# Designing a minibinder against an ArsR family regulator

The target was a DNA-binding transcriptional regulator of the ArsR family, from Actinomycetes.

Target sequence: MPSLPQDEVLAVTTPAQFKAMAHPLRQRLLFALGQTPATISQLAGSLSVAKGSVAHHLKVLREAGMVRIGETRQVRGGTEQYYQRAARRFEVPDGLAGPTTALLHAVAEEVVGSPDPMLTVRHLRLTAEQAAEFRGRLQGLVDSLSDAGDGETGYGVLVTMYESG

Starting binder sequence: DYELYIALMKLFIAVSNLAKEEGDTNSAYAGVDAEIEEEDGKKVLVIEFLKNISKKFRKKVVKLAKKILKENGLEGVKLIVKVEEEESQ

Backbone model:
Amino acid sequence: MPSLPQDEVLAVTTPAQFKAMAHPLRQRLLFALGQTPATISQLAGSLSVAKGSVAHHLKVLREAGMVRIGETRQVRGGTEQYYQRAARRFEVPDGLAGPTTALLHAVAEEVVGSPDPMLTVRHLRLTAEQAAEFRGRLQGLVDSLSDAGDGETGYGVLVTMYESG
Amino acid sequence: DYELYIALMKLFIAVSNLAKEEGDTNSAYAGVDAEIEEEDGKKVLVIEFLKNISKKFRKKVVKLAKKILKENGLEGVKLIVKVEEEESQ
């Protein structure tokens, strides 16, 4: 079984990393690889896209250091290469429009395709102290989640809090 | 800079819609890569088409990109178009 990434968090700081995260399909590839390492064929199948497209986007991610080739498995006299994320989570600086828009686009595609999503949007007026406290509570709630392991249903969880102007 | 990334998001949405009109939303969309780069200190929009994307579809995407740039006050942003070369093997 392919191993999971060793790093828990990778800070996103370079132009190559920003570029790599600024495409919705690359965000979807990172989502899929966040659940388990995978081959190009498996990713192409799960995303219903051509293998050449997956190969292109994985190359961009690999060159940015966000994925790597992990375990190689011998099968039927051949070799399978499993790709894996370089980290379980990517820490993106606030205010990066490219990665943020691509992420939201990728999530929107998943949510629209989901049979029964929980979706709530609220606009609230908060003091700066209330906003800071709530942000911390939301982050803590998300950080408390543990992956239940292989064979369990995959869920996407998006939490965002922002000044709406 | 922020406005340019919003334009990029609008482009990806428009390409998705265009692909739906042609009955292949995932493959055509996945074959269009686009990014913001810098050339001589100026932001440029680079669109790369993978080799399986038809010339007709490429022309439509370029037209959409120019329209989106104009509509968002970004006419001064240079648009660069690349096509993935086919491997000889």
């Amino acid at each position: 079984m392919p191993s999971l990434p060793q790093d828990e968090v990778l800070a996103v700081t370079t132009p190559a990393q920003f570029k790599a995260m600024a495409h919705p399909l690359r965000q979807r590839l990172l989502f899929a690889l966040g659940q388990t390492p995978a081959t190009i064929s498996q990713l192409a199948g799960s995303l219903s896209v051509a293998k050449g497209s997956v190969a292109h986007h994985l190359k961009v991610l690999r060159e940015a250091g966000m994925v790597r080739i992990g375990e190689t498995r011998q099968v039927r006299g051949g070799t399978e290469q499993y790709y894996q994320r370089a980290a379980r989570r990517f820490e993106v600086p606030d205010g990066l429009a490219g990665p943020t828009t691509a992420l939201l686009h990728a999530v929107a595609e998943e949510v629209v395709g989901s049979p029964d999503p929980m979706l709530t949007v609220r606009h609230l007026r908060l003091t700066a102290e209330q906003a800071a406290e709530f942000r911390g509570r939301l982050q803590g709630l998300v950080d408390s989640l543990s992956d239940a392991g292989d064979g369990e249903t995959g869920y996407g969880v998006l939490v965002t809090m922002y000044e709406s102007g | 800079d922020y406005e340019l990334y919003i334009a990029l998001m609008k482009l990806f949405i428009a390409v998705s819609n265009l692909a739906k009109e042609e009955g292949d939303t995932n493959s055509a969309y996945a074959g269009v890569d686009a990014e913001i780069e810098e050339e001589d200190g100026k932001k440029v929009l680079v669109i790369e088409f993978l080799k399986n994307i038809s010339k007709k579809f490429r022309k439509k995407v370029v037209k959409l990109a120019k329209k989106i740039l104009k509509e968002n006050g970004l006419e001064g942003v240079k648009l660069i178009v690349k096509v993935e070369e086919e491997e000889s093997q």

All structures and effects on binding described here were computed by a model, and none was measured in the laboratory.

## The first helix and first strand

Trial 1 changed Phe12 to Ile in the binder's first helix. In the starting design, which served as the first baseline, this ring packed against the target's His23, Pro24 and His105. Predicted affinity was lower. Ile12 kept only the contact with Pro24, probably because a short, branched side chain could not span the distance between the histidines as a broad ring could.

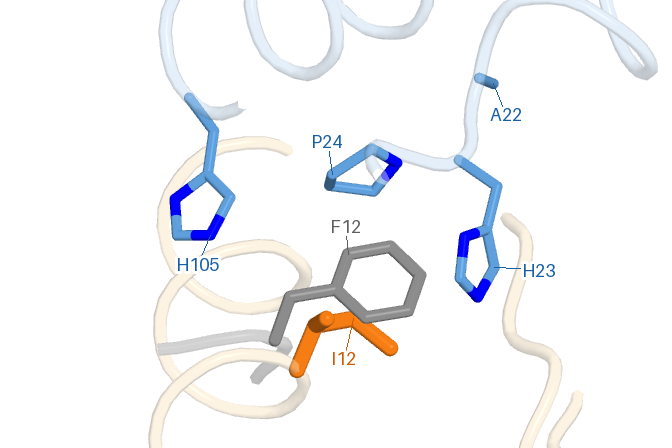
Phe12 to Ile near the target's Ala22, His23, Pro24 and His105, with the old side chain in gray, the new one in orange and target residues in blue. Throughout, dashed lines are the polar contacts of just the one model drawn; the description keeps to bonds found in a majority of the models.

Trial 2 combined Asp33 to Glu, in the binder's first strand, with Glu48 to Asp, in its second. Asp33 formed a salt bridge with the target's Arg26, and both hydrogen-bonded to and packed against its His56, which Glu48 only grazed. The variant ranked worse than the baseline. Glu33 kept the salt bridge and packing but lost the hydrogen bond, while Asp48 had no lasting target contact. The extra methylene of glutamate may have misplaced the carboxylate, although either change could have contributed.

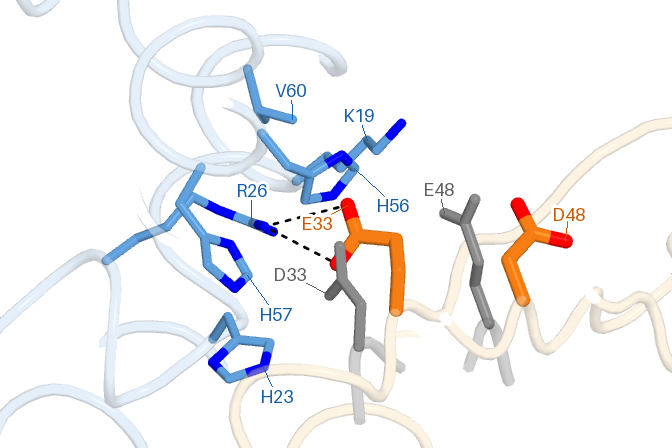
Asp33 to Glu and Glu48 to Asp, with the target's Lys19, His23, Arg26, His56, His57 and Val60.

In trial 3, the binder changes were Leu8 to Arg and Val32 to Ser. Leu8, in the first helix, just brushed the target's Ala22, and Val32, in the first strand, made a backbone hydrogen bond to its His23. Together they lowered predicted affinity. Arg8 packed against Ala22 and hydrogen-bonded to its backbone, and Ser32 kept the bond to His23. However, the binder shifted: its Glu87 met the target's Lys59, and its Asp33 lost the hydrogen bond to His56. The new contacts may not have made up for that displacement.

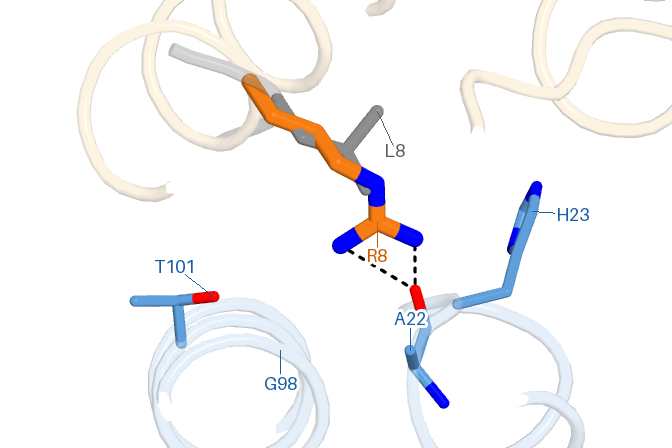
Leu8 to Arg, with the target's Ala22, His23, Gly98 and Thr101.

Trial 4 paired Ile13 to Phe with Val32 to Ser. The binder's Ile13 lay in the first helix, at the edge of contact with the target's His105, while Val32 made its backbone bond to His23. This design ranked worse. Phe13 packed against the target's Pro24, Thr101 and His105, and Ser32 preserved the backbone bond. Elsewhere, the binder's Asn26 gained packing with Val49, but its Leu50 came away from His56. Added bulk on one side of the interface may have loosened the other, though neither change was tested alone.

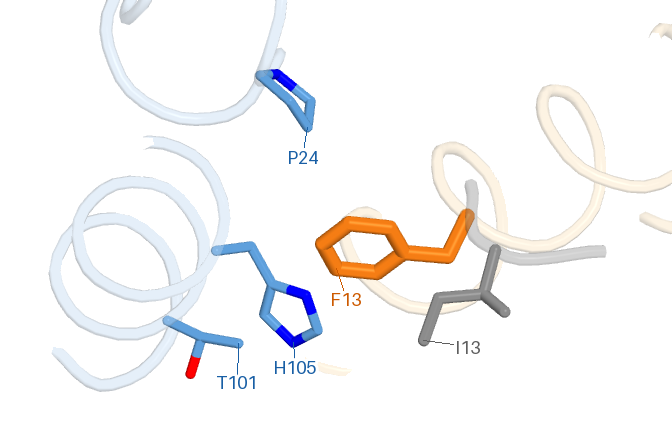
Ile13 to Phe, with the target's Pro24, Thr101 and His105.

## The strands and second helix

Trial 5 changed the binder's Ala34 to Asn and Glu48 to Asp. Both strand residues made only glancing contacts, Ala34 with the target's Ala22 and His23, and Glu48 with its His56. Predicted affinity fell below the baseline's. The model could not place the variant confidently, so no new contacts could be read. Asparagine and aspartate both tend to be poor strand formers, and they may have unsettled the sheet that presented Asp33.

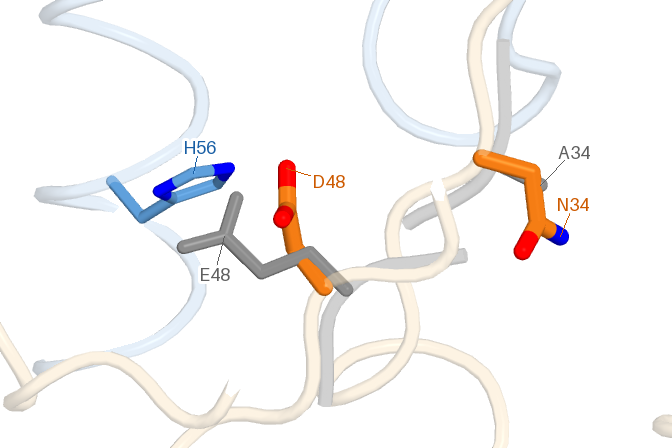
Ala34 to Asn and Glu48 to Asp, with the target's His56.

Trial 6 introduced Ala30 to Val and Val32 to Ile. Ala30, in the binder's second helix, packed against the target's Val49 and made a backbone hydrogen bond to its His57; Val32 made one to His23. The pair ranked worse. Both bonds survived, Val30 added packing with the target's Leu25 and Ser53, and the binder's Tyr5 reached Phe18. These contacts did not explain the result, though a branched valine may have sat less comfortably in a helix than alanine.

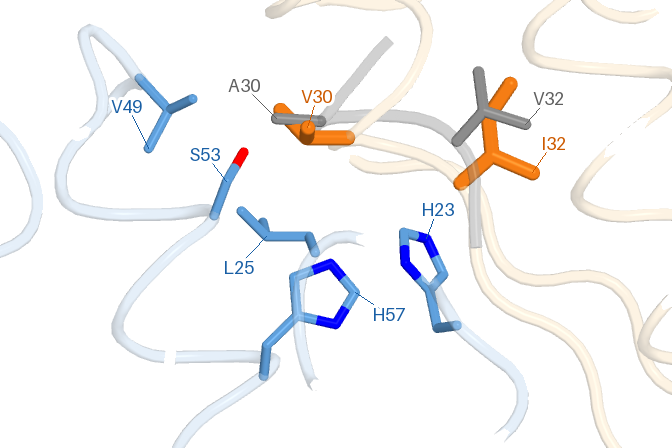
Ala30 to Val and Val32 to Ile, with the target's His23, Leu25, Val49, Ser53 and His57.

## Contacts around the target's Thr101 and His23

Trial 7 made a single change in the binder's first helix, Met9 to Ala. The methionine had packed against the target's Thr101. Predicted affinity was higher, and this design became the baseline. Ala9 still packed against Thr101, and the binder's Asn26 gained contact with the target's Val49. A methyl group was apparently enough here, perhaps because it let the helix settle against the target without having to accommodate a long, flexible side chain.

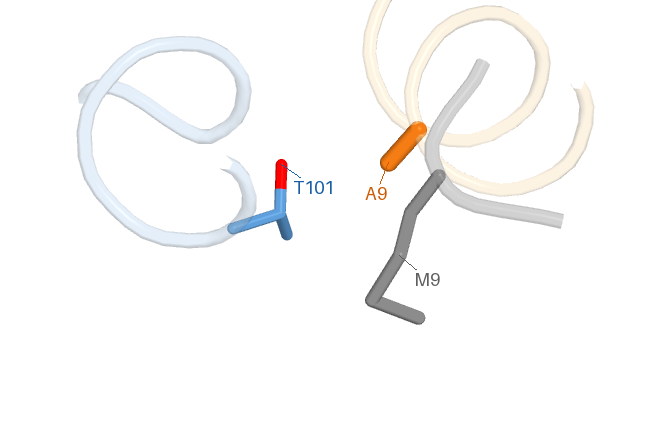
Met9 to Ala, with the target's Thr101.

Trial 8 added Val32 to Ser and Val62 to Lys to the Ala9 design. The binder's Val32 made its backbone bond to the target's His23, whereas Val62, in the third helix, had no persistent target contact. The variant ranked far better, and both changes were carried forward.

Ser32 kept the bond, and Lys62 stayed out of the interface. The differences lay elsewhere: the binder's Tyr2 left the target's Ala97 to pack against Phe18, Gly95 and Leu96, its Tyr5 left Gly98, and its Asn26 lost a hydrogen bond to the backbone of Leu47. Seating Tyr2 on that largely nonpolar patch may have helped, but neither change could be credited alone. Ser32 had also appeared in two designs that ranked worse, so any benefit from it probably depended on the other residues present.

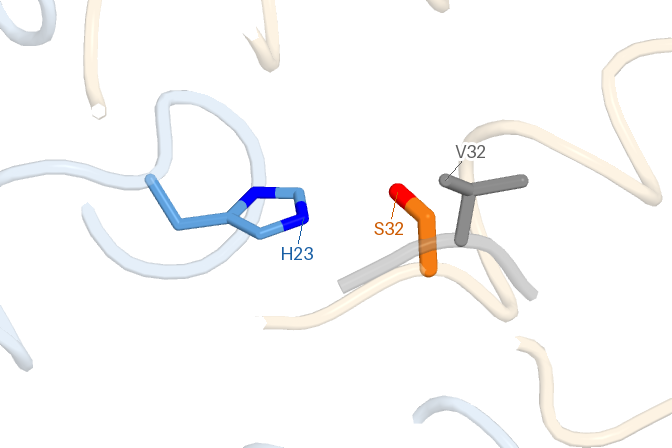
Val32 to Ser, with the target's His23.

In trial 9, the binder's Ser16 to Arg accompanied Asp33 to Ala. Ser16, in the first helix, lightly touched the target's His105 and Glu109, while Asp33 engaged its Arg26 and His56. Predicted affinity was far lower, and no reliable binding position emerged. Alanine could supply neither the salt bridge nor the side-chain hydrogen bond, a plausible cause, although the bulky Arg16 might also have interfered.

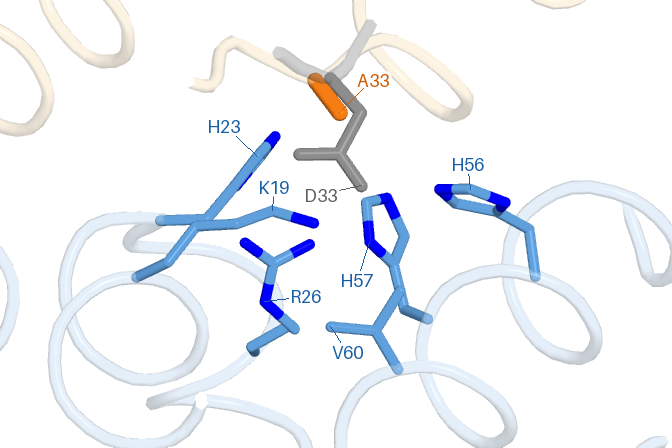
Asp33 to Ala, with the variant laid onto the earlier design's pose beside the target's Lys19, His23, Arg26, His56, His57 and Val60.

Trial 10 restored two starting residues of the binder, through Ala9 to Met and Ser32 to Val. In the baseline, Ala9 packed against the target's Gly98 and Thr101, and Ser32 made the backbone bond to His23. The design ranked far worse. Met9 touched only Thr101, and Val32 kept the bond. The binder's Leu50 gained the target's Ser53, but Tyr2 lost Phe18 and Leu96, and Tyr5 lost Phe18. Since Lys62 was still present, it evidently could not sustain the gain by itself. The small residues at positions 9 and 32 may together have allowed the tyrosines to reach their patch.

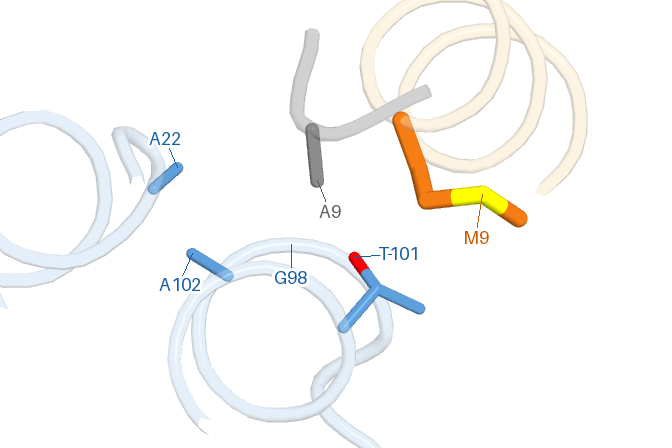
Ala9 to Met, with the target's Ala22, Gly98, Thr101 and Ala102.

## The binder's N-terminal region and polar contacts

Trial 11 changed Asp1 to Ser at the binder's N-terminus and Ile36 to Leu in its first strand. Neither residue was in regular contact with the target. Predicted affinity rose, and the variant became the new baseline. Ser1 and Leu36 made no regular contact either, so the interface offered no explanation. An indirect effect on the binder's own structure was possible.

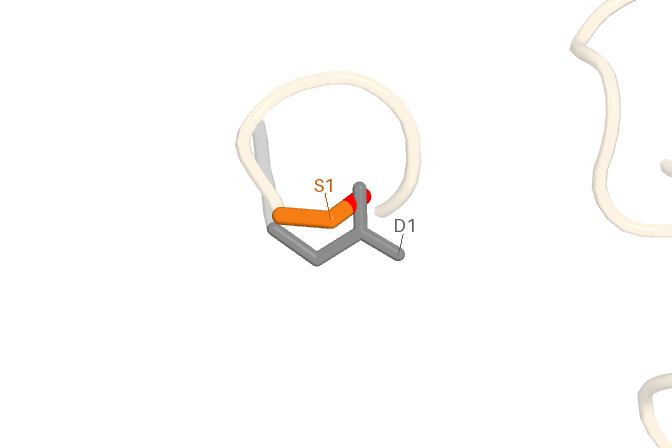
Asp1 to Ser, with no target residue close enough to be drawn.

Trial 12 altered the binder's first helix with Tyr5 to Gly and Ala9 to Glu. Tyr5 packed against the target's Phe18, Lys19 and Leu96, and Ala9 against its Gly98 and Thr101. This combination ranked far worse. The model found no convincing arrangement for the complex. Glycine removed the ring and probably weakened the helix, while glutamate put length and charge where a methyl group had fitted; either could have been responsible.

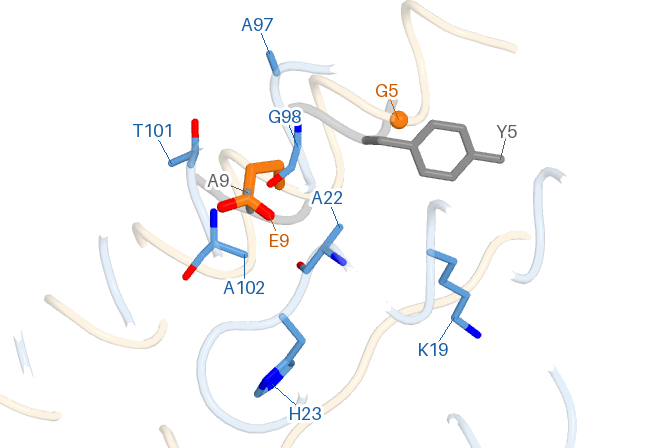
Ala9 to Glu and Tyr5 to Gly, with the target's Lys19, Ala22, His23, Ala97, Gly98, Thr101 and Ala102.

Trial 13 tried Tyr5 to Trp and Phe12 to Leu in the same helix. Tyr5 rested on the target's Phe18, Lys19 and Leu96, and Phe12 now lay against its Ala22, His23 and Pro24. Predicted affinity dropped far below the baseline's, and the binder's placement was uncertain. Tryptophan may have been too large for the site. Leucine, like isoleucine in trial 1, lacked the flat ring that seemed to suit position 12.

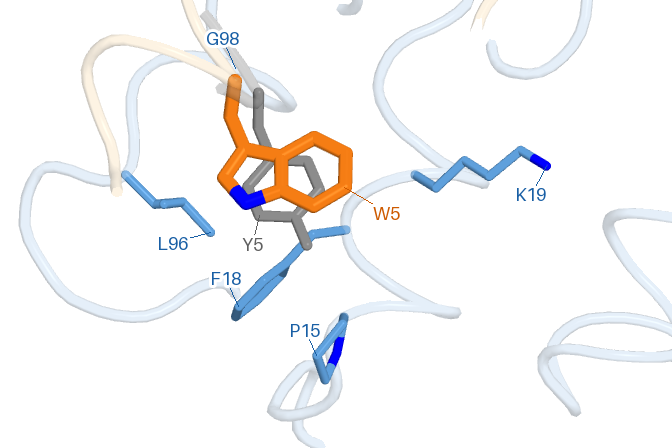
Tyr5 to Trp, with the target's Pro15, Phe18, Lys19, Leu96 and Gly98.

Trial 14 combined Tyr2 to Trp with Asp33 to Gln. The binder's Tyr2 packed against the target's Phe18, Gly95 and Leu96, and its Asp33 bonded to Arg26 and His56. The variant ranked far worse than the baseline. No trustworthy complex was predicted. Glutamine could form hydrogen bonds but had no charge to pair with Arg26, and the larger ring at position 2 may also have fitted poorly.

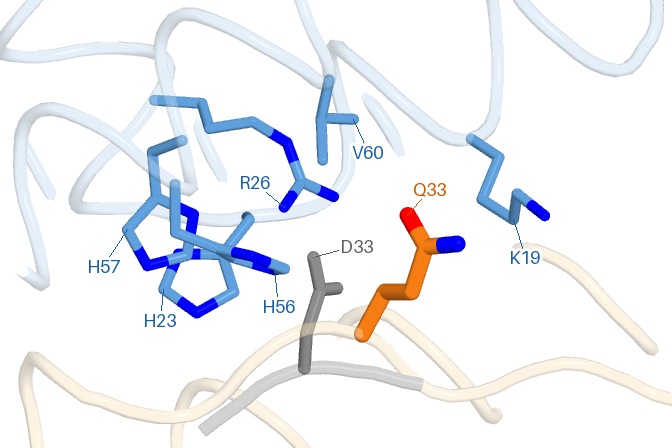
Asp33 to Gln, with the target's Lys19, His23, Arg26, His56, His57 and Val60.

Trial 15 changed Tyr29 to Lys and Asp33 to Ser. Tyr29, in the binder's second helix, packed against the target's His23 and Leu25 and hydrogen-bonded to the backbone of Leu25; Asp33 held its usual partners, Arg26 and His56. The result was a far lower predicted affinity, without a dependable model of the complex. Losing an aromatic contact and an acid, while adding positive charge near an arginine-bearing surface, could account for this, but the two changes could not be separated.

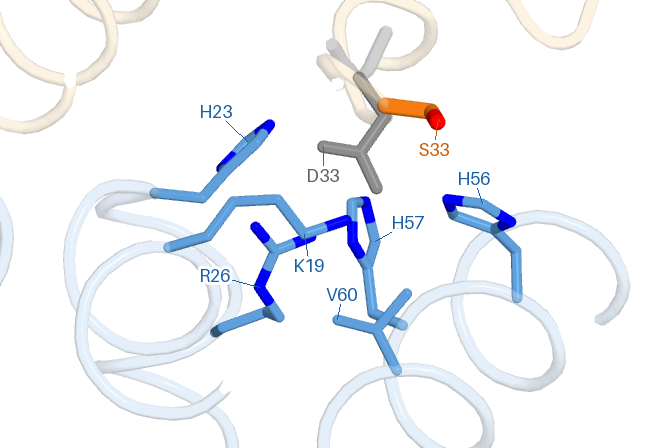
Asp33 to Ser, with the variant laid onto the earlier design's pose beside the target's Lys19, His23, Arg26, His56, His57 and Val60.

## The whole interface

The best design came from trial 11 and carried Asp1 to Ser, Met9 to Ala, Val32 to Ser, Ile36 to Leu and Val62 to Lys. It ranked far better than the start, and its interface was predicted with confidence.

Final binder sequence: SYELYIALAKLFIAVSNLAKEEGDTNSAYAGSDAELEEEDGKKVLVIEFLKNISKKFRKKVKKLAKKILKENGLEGVKLIVKVEEEESQ

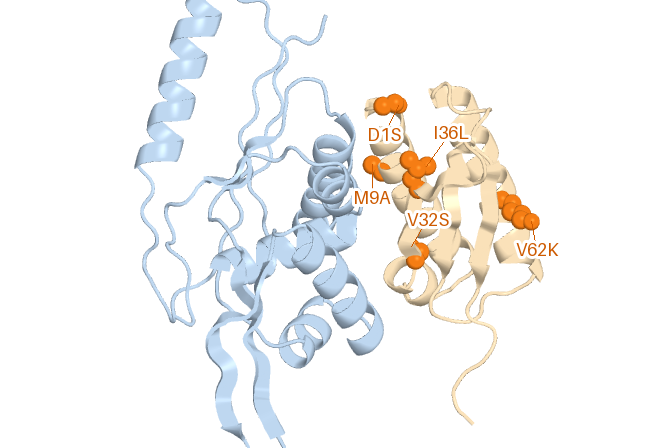
The whole final complex, with the target in pale blue, the binder in pale orange and the side chains that differ from the start as orange spheres.

The predictions favored a first helix with aromatic side chains around a small residue. The binder's Tyr2 and Tyr5 covered the target's Phe18 and Leu96, Phe12 lay across Ala22, His23 and Pro24, and Ala9 fitted against Gly98 and Thr101. The binder's aliphatic Ile6 and Ile13 added packing against Ala97 and His105.

Beyond that helix, the favored design had Tyr29 against the target's His23 and Leu25, small residues at positions 30 and 32 making backbone hydrogen bonds, and Leu50 against His56. Acids met the target's positive charges, Glu35 pairing with Lys19 and Asp33 with Arg26. Every design that replaced Asp33 ranked worse, even with glutamate, although each also carried a second change.

The clearest things to avoid, each tested alone, were a long methionine at binder position 9 and isoleucine in place of the ring at position 12. Paired changes also argued, less firmly, against replacing the interface tyrosines or enlarging positions 8, 13 and 30, where extra contacts did not bring higher predicted affinity.